Side-chain changes in a minibinder against a DNA alkylation repair enzyme

The target is a DNA alkylation repair enzyme from the Terrabacteria group, or possibly one domain of it.

Target sequence: MDKITKQLLSLSEEKYKIFQEKLVPDNKYEILGIRVPILRNFAKKMEESDKVKFLQSLPHSYYDENILHSILISNMKDYDDIISRLEAFLPFVDNWAVCDCISPKIMKKYPDKFYSFIVQCTKSKYSYTVRFAIDMLLQFYLDEQFDESHLSLVKNIVSEEYYVNMAKAWYFSIALVKQYDTAIKLIEEKSMDKFVQNKSIQKARESYKIDDETKKYLLNFKI

Starting binder sequence: MFEDMSIDERLDYLKKALKYGDREIMKAFVHMVPEIFIDKSKLSESQLKIYNKLKKNMEEYLF

The predicted pose of the binder on its target:
Amino acid sequence: MDKITKQLLSLSEEKYKIFQEKLVPDNKYEILGIRVPILRNFAKKMEESDKVKFLQSLPHSYYDENILHSILISNMKDYDDIISRLEAFLPFVDNWAVCDCISPKIMKKYPDKFYSFIVQCTKSKYSYTVRFAIDMLLQFYLDEQFDESHLSLVKNIVSEEYYVNMAKAWYFSIALVKQYDTAIKLIEEKSMDKFVQNKSIQKARESYKIDDETKKYLLNFKI
Amino acid sequence: MFEDMSIDERLDYLKKALKYGDREIMKAFVHMVPEIFIDKSKLSESQLKIYNKLKKNMEEYLF
């Protein structure tokens, strides 16, 4: 057992492990039960040589190592290195929590190149690479970098996977908050599949950022 | 889960998740699987106020 894995074992909580197993039903990795804030602090204290060795050690044995991997990629500063690490890691991502922990803020500096990578990810055979693409559009392309074509890109993703379609619905619910005038036109079309259309409306109506008049209006577009 | 925890204890757990910035727990509660944490239909009026305040504050944190 390597150095990093031994250190992570000392941070595990059995009660939390059992709870986490219910949160991420698609996960195939063994869970140690380490809270994510503890993993973020662990990542801050890792020596740089240990980070490099850890990032090269795919596949990991544990779910919590996959969370740590997502955190480490997110903290990197070089565009090409991040893309290389994402290409190596994404095929091993098998649950929404590991996927959603990937948030490399440096990509705000490279919106055109990163968008091209995201478009490629939407076409992947790996469901959680597709979810990653939706996550990145949600996180980085609903504010200053938003374009109407991004809504069509997400709409046109076809998947039978529950957590991909949940990500689509989550994306459109946030688009209704941040880009209402554009997003509402897509919702009014009633042209998405039933699950995504109705779940997007449900999530938007649950948001405290949408006023009651708009929540009532959205009900007209359930199918 | 939290099968052995009362509703008030579960609400306290969620308050701690917000206090310590546990984004995984907050996303699970707000967006993915709220029913694993708390059955909303079983809340008293005062518990429902706490529940709704937590969802609002967590949504703001995650946003």

All structures here are models, and every effect on binding is a prediction that no experiment has tested.

Q: With the starting binder as the parent, what does Glu24→Ile do in its second helix?

A: The mutant is predicted to bind better. The glutamate rests against the target's Val36, whereas isoleucine also reaches Trp96, Ala97 and Cys101. This largely nonpolar patch probably suits a branched hydrocarbon better than a carboxylate, which is costly to take out of water. The mutant becomes the parent.

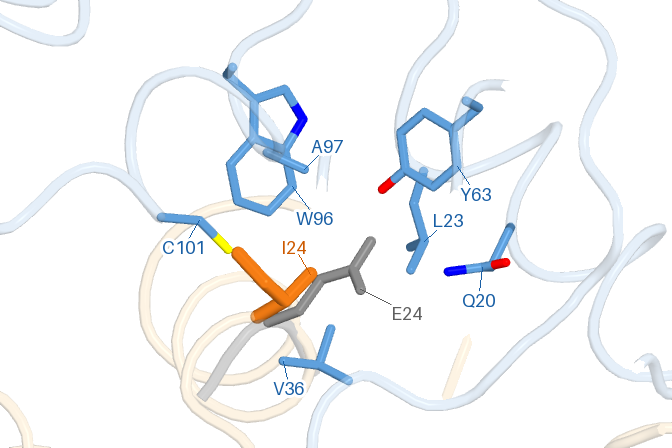
Glu24→Ile, with the old side chain in gray, the new one in orange, and target residues including Val36, Trp96, Ala97 and Cys101 in blue. Throughout, dashed lines are the polar contacts of just the one model drawn; only those that persist from model to model count as bonds in the text.

Q: What about Val33→Arg, in the loop after the binder's second helix?

A: Predicted binding is about the same. Valine only grazes the target's Leu23, and arginine only grazes its Lys22, so one marginal contact replaces another. The parent stays.

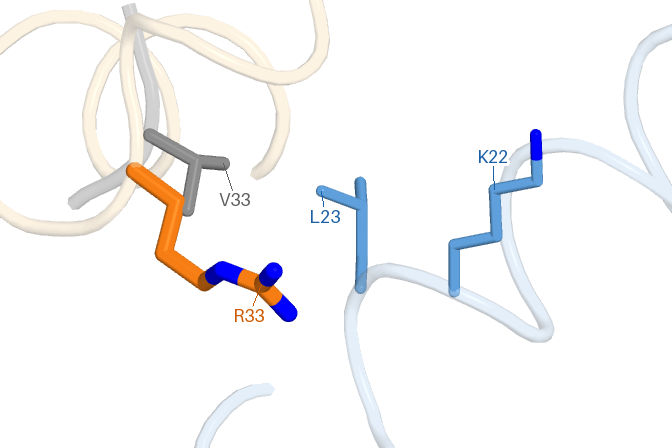
Val33→Arg beside the target's Lys22 and Leu23.

Q: How does the binder fare with Met1→Phe + Arg10→Gln + Met32→Ile + Val33→Arg?

A: The set is predicted to improve binding. At the binder's N-terminus, phenylalanine keeps methionine's contacts with the target's Lys15 and Tyr16 and adds Phe19, plausibly a good match of aromatic surfaces. Position 10 has no lasting contact either way, and Ile32 lies against the target's Trp96 and Tyr163 as methionine does. Arg33 now donates a hydrogen bond to the backbone of the target's Lys22. Since arginine alone makes little difference, any benefit from it seems to depend on its surroundings. No single change can take the credit, and all four enter the parent.

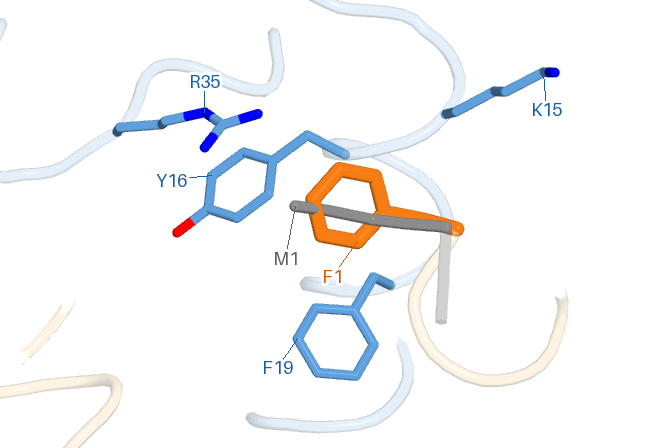
Met1→Phe with the target's Lys15, Tyr16, Phe19 and Arg35.

Q: What follows from Phe1→Tyr + Phe37→Met + Glu60→Arg + Phe63→Tyr?

A: This mutant is predicted to bind far worse. Tyr1 gains a hydrogen bond to the target's Arg35 but leaves Tyr16 and Phe19, while the binder's loop residue 37 loses the target's Leu23. In the binder's third helix, Arg60 gives up the salt bridge to the target's Lys209, as expected when the charge is reversed. The C-terminal Tyr63 keeps the target's Ile174 and meets Leu138, but loses Val177, Lys178 and Lys209. Losses at both ends of the binder probably add up, and the parent is kept.

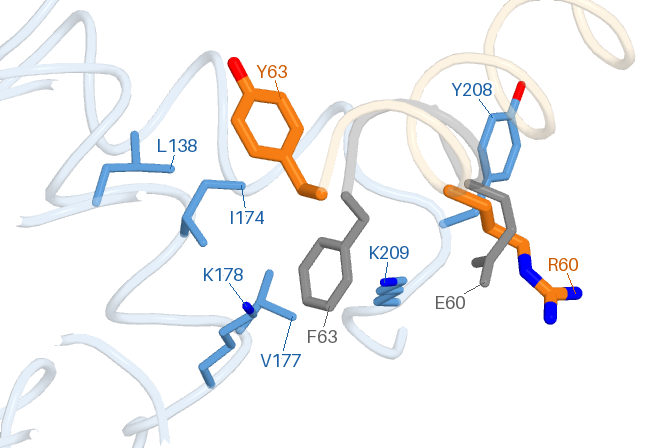
Phe63→Tyr + Glu60→Arg among the target's Leu138, Ile174, Val177, Lys178 and Lys209.

Q: What happens when Tyr13→Phe removes a hydroxyl from the binder's first helix?

A: Binding is predicted to improve. In the parent, tyrosine merely brushes the target's Tyr16, Phe19 and Arg35, and its original hydrogen bond to Arg35 is already gone. Phenylalanine settles against Tyr16 and Phe19. Shedding a hydroxyl with no steady target partner likely lets the ring sit closer. The change is carried forward.

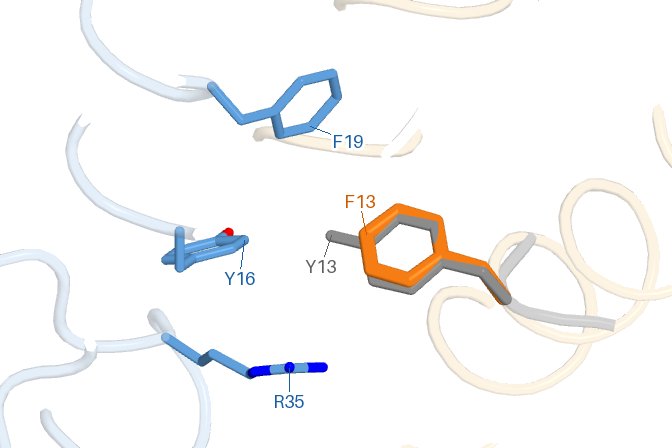
Tyr13→Phe near the target's Tyr16, Phe19 and Arg35.

Q: And Glu59→Ile, in the binder's third helix?

A: The mutant is predicted to bind worse. Glutamate lies along a target loop, hydrogen bonding to Ser207 and the backbone of Tyr208. Isoleucine can make neither bond and hardly reaches Tyr208. Nearby, the binder's Glu60 loses its salt bridge, and its Phe63 loses the target's Val177 and Lys178. Glu59 therefore appears to hold this end in place, and it stays.

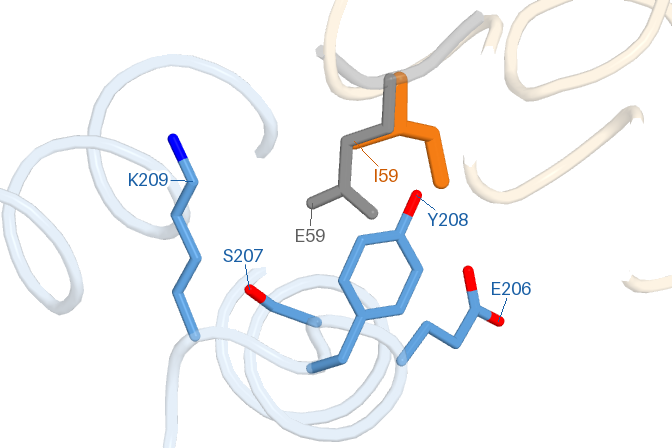
Glu59→Ile beside the target's Ser207, Tyr208 and Lys209.

Q: What is the effect of Asp22→Leu + Lys27→Arg + Glu60→Asp + Phe63→Tyr?

A: Together they are predicted to impair binding severely, and the model cannot place the mutant reliably. In the parent, Asp22 touches the target's Pro37, Lys27 pairs with its Asp100, and Glu60 pairs with its Lys209. Both charged replacements keep their sign but alter reach or shape, which could disturb those salt bridges. With no trustworthy new contacts to inspect, this remains a guess. The parent stands.

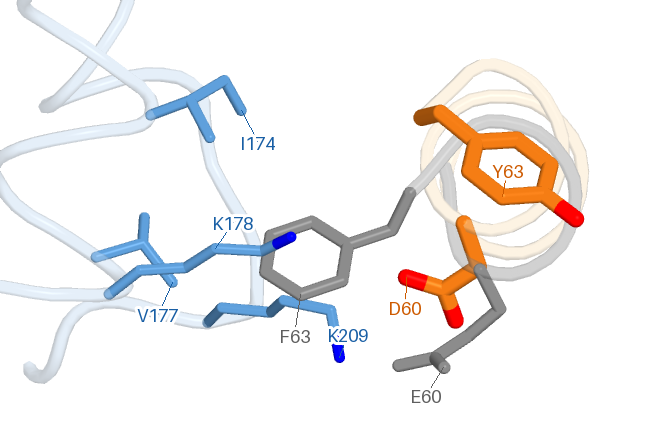
Phe63→Tyr + Glu60→Asp, laid onto the parent's pose, with the target's Ile174, Val177, Lys178 and Lys209.

Q: What comes of Phe1→Leu + Phe2→Trp + Phe37→Leu + Phe63→Leu?

A: Much worse binding is predicted. Leu1 trades the target's Lys15, Tyr16 and Phe19 for Ile18, while Trp2 stays on Phe19. Leu37 loses the target's Leu23, and Leu63 loses Val177 and Lys178. The binder's Arg33 also drops its hydrogen bond. Leucine is nonpolar but may not cover these surfaces as a broad ring does, though the blame cannot be divided. None of the changes is kept.

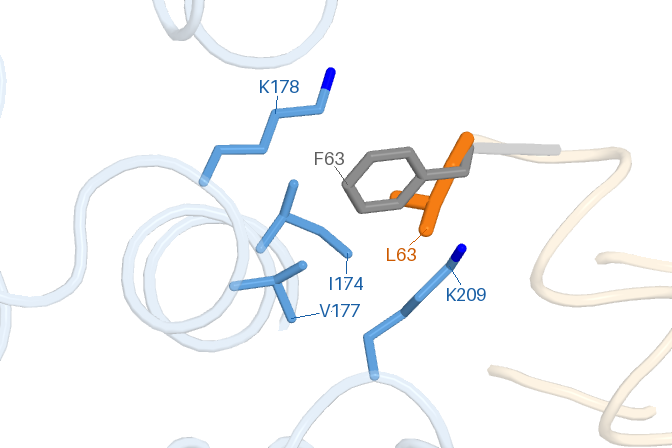
Phe63→Leu with the target's Ile174, Val177, Lys178 and Lys209.

Q: What does Lys55→Trp do in the binder's third helix?

A: It leaves predicted binding essentially unchanged. Lysine skims the target's Tyr208, whereas tryptophan lies against both Glu206 and Tyr208. The added contact brings no clear gain, perhaps because it is at the rim of the interface. The parent keeps lysine.

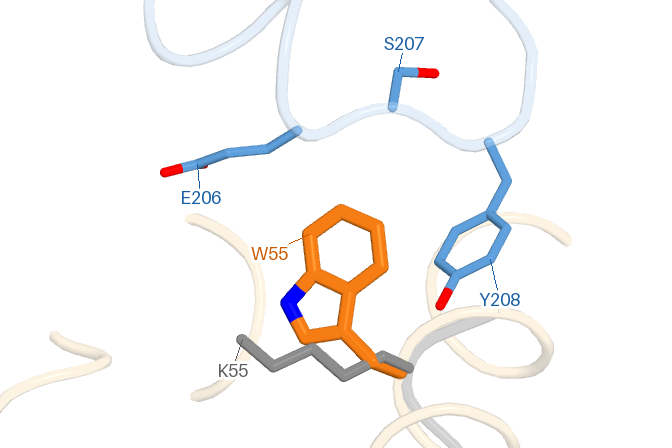
Lys55→Trp next to the target's Glu206, Ser207 and Tyr208.

Q: And Lys55→Arg, at the same position?

A: This mutant is predicted to bind about as well as the parent. Arginine forms a salt bridge with the target's Glu206 and a hydrogen bond to its backbone, both absent with lysine. Competition from water may cancel their value, which would fit an exposed position indifferent to tryptophan too. Lys55 remains.

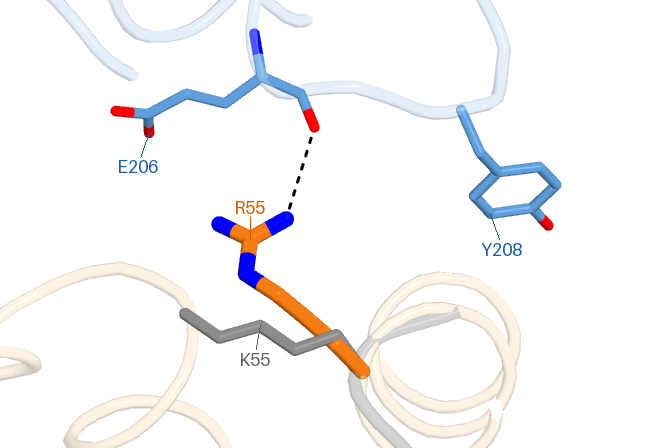
Lys55→Arg with the target's Glu206 and Tyr208.

Q: What does Phe63→Ile do at the binder's C-terminus?

A: Little or no change in binding is predicted. Isoleucine keeps the target's Ile174 and Lys209 and loses Val177 and Lys178, while the binder's His31 gains contact with the target's Lys203. The ring thus seems dispensable. Leu63 loses the same contacts, so that mutant's large predicted drop may owe more to its other changes. The parent retains Phe63.

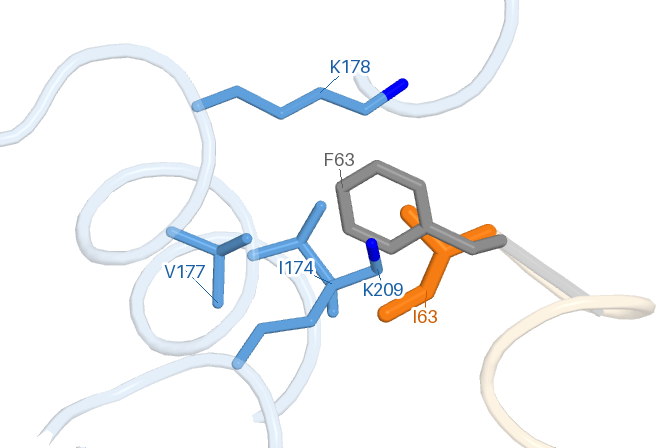
Phe63→Ile among the target's Ile174, Val177, Lys178 and Lys209.

Q: Where does Phe1→Val + His31→Trp + Ile32→Lys + Asn52→Tyr lead?

A: The combination is predicted to impair binding greatly. The small Val1 loses the target's Tyr16 and Phe19 and scarcely reaches Lys15. Lys32 loses the target's Tyr163 and brings a charge beside Trp96. Trp31 preserves histidine's contacts with the target's Trp170 and Lys203, and position 52 remains at the fringe of Tyr208. Positions 1 and 32 are the likelier causes, though neither is isolated. The parent is unchanged.

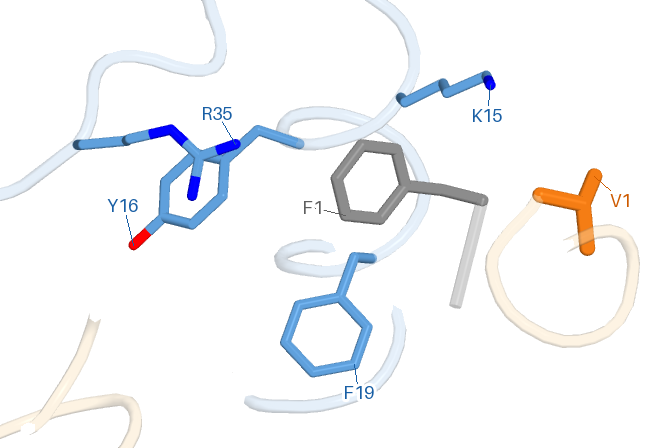
Phe1→Val with the target's Lys15, Tyr16, Phe19 and Arg35.

Q: How does Ile24→Glu + Arg33→Ile + Ile36→Gly + Phe63→Glu turn out?

A: The mutant is predicted to bind much worse, and its position on the target is uncertain. The changes undo the earlier gain at 24, remove Arg33's hydrogen-bonding group, and strip away a loop side chain that covers the target's Lys22 and Leu23. They also put a charge where Phe63 meets the target's Ile174 and Val177. Lost nonpolar packing is a plausible explanation, and the parent is retained.

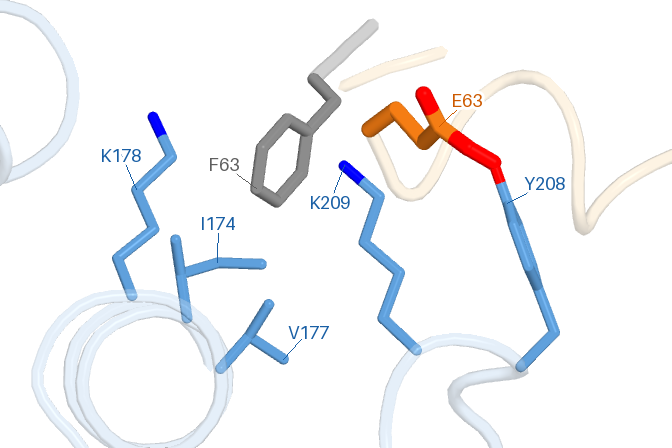
Phe63→Glu near the target's Ile174, Val177, Lys178 and Lys209.

Q: What about Glu3→Arg + Ile32→Leu + Lys55→Glu + Phe63→His?

A: Predicted binding is far worse, with no dependable model of the complex. The parent's Glu3 forms a salt bridge with the target's Lys22, which arginine could instead repel. Glu55 would put a negative charge near the target's Glu206, Leu32 reshapes the side chain facing Trp96 and Tyr163, and His63 is more polar than phenylalanine. Which matters most is unresolved, and all are discarded.

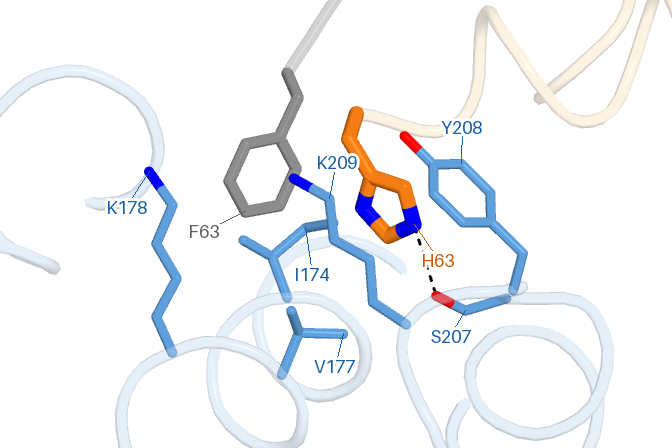
Phe63→His with the target's Ile174, Val177, Lys178 and Lys209.

Q: What results from Phe1→Val + Ile24→Gln + Arg33→Ser + Glu59→Val?

A: These changes are predicted to impair binding sharply, leaving the mutant's placement in doubt. Gln24 brings a polar amide to the nonpolar patch around the target's Val36, and Val1 and Ser33 are much shorter than the residues they replace. Val59 cannot make glutamate's hydrogen bonds to the target's Ser207 and Tyr208. Several footholds probably weaken together, so the parent stays.

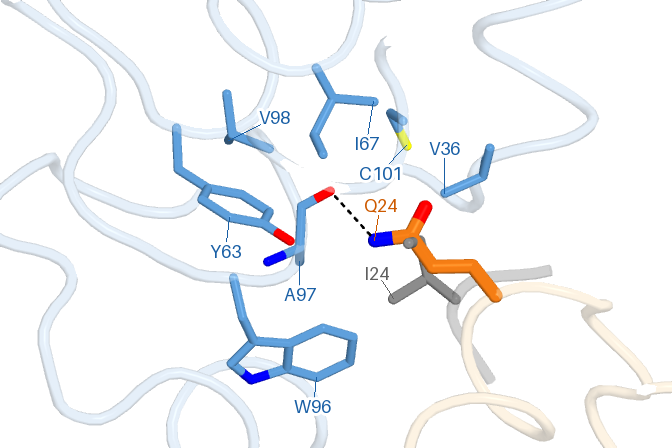
Ile24→Gln with the target's Val36, Trp96, Ala97 and Cys101.

The best design overall carries Met1→Phe + Arg10→Gln + Tyr13→Phe + Glu24→Ile + Met32→Ile + Val33→Arg. It is predicted to bind far better than the starting binder, and its interface is modeled with confidence.

Final binder sequence: FFEDMSIDEQLDFLKKALKYGDRIIMKAFVHIRPEIFIDKSKLSESQLKIYNKLKKNMEEYLF

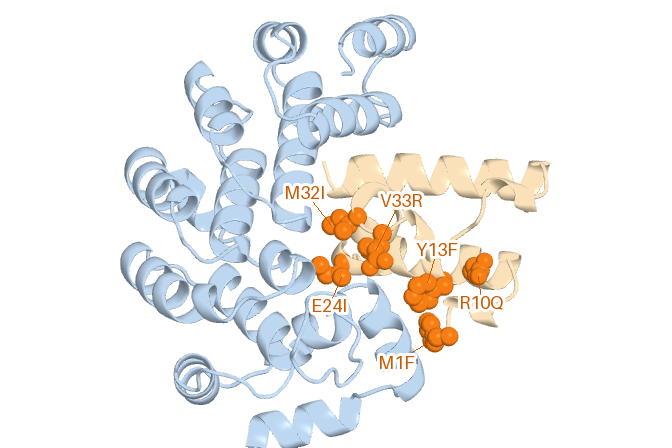
The final complex, with the target in pale blue, the binder in pale orange, and side chains that differ from the start as orange spheres.

For this target, the predictions favor nonpolar packing supported by well-placed polar groups. Single changes support isoleucine at binder position 24, against the target's Val36, Trp96, Ala97 and Cys101, and phenylalanine at 13, against Tyr16 and Phe19. They also support glutamate at 59, hydrogen bonding to the target's Ser207 and Tyr208. Position 63 accepts phenylalanine or isoleucine against the target's Ile174, while tryptophan or arginine at 55 adds little.

Less directly, the models favor phenylalanines at binder positions 1 and 37 around the target's Phe19, nonpolar side chains at 32 and 36, and Arg33 reaching the backbone of the target's Lys22. The binder's Glu3, Lys27 and Glu60 supply complementary charges for the target's Lys22, Asp100 and Lys209. The predictions argue against reversing the charges at 3 and 60, shrinking the ring at 1, putting polar groups on the nonpolar patches, or trading the hydrogen bonds at 59 for a hydrocarbon side chain.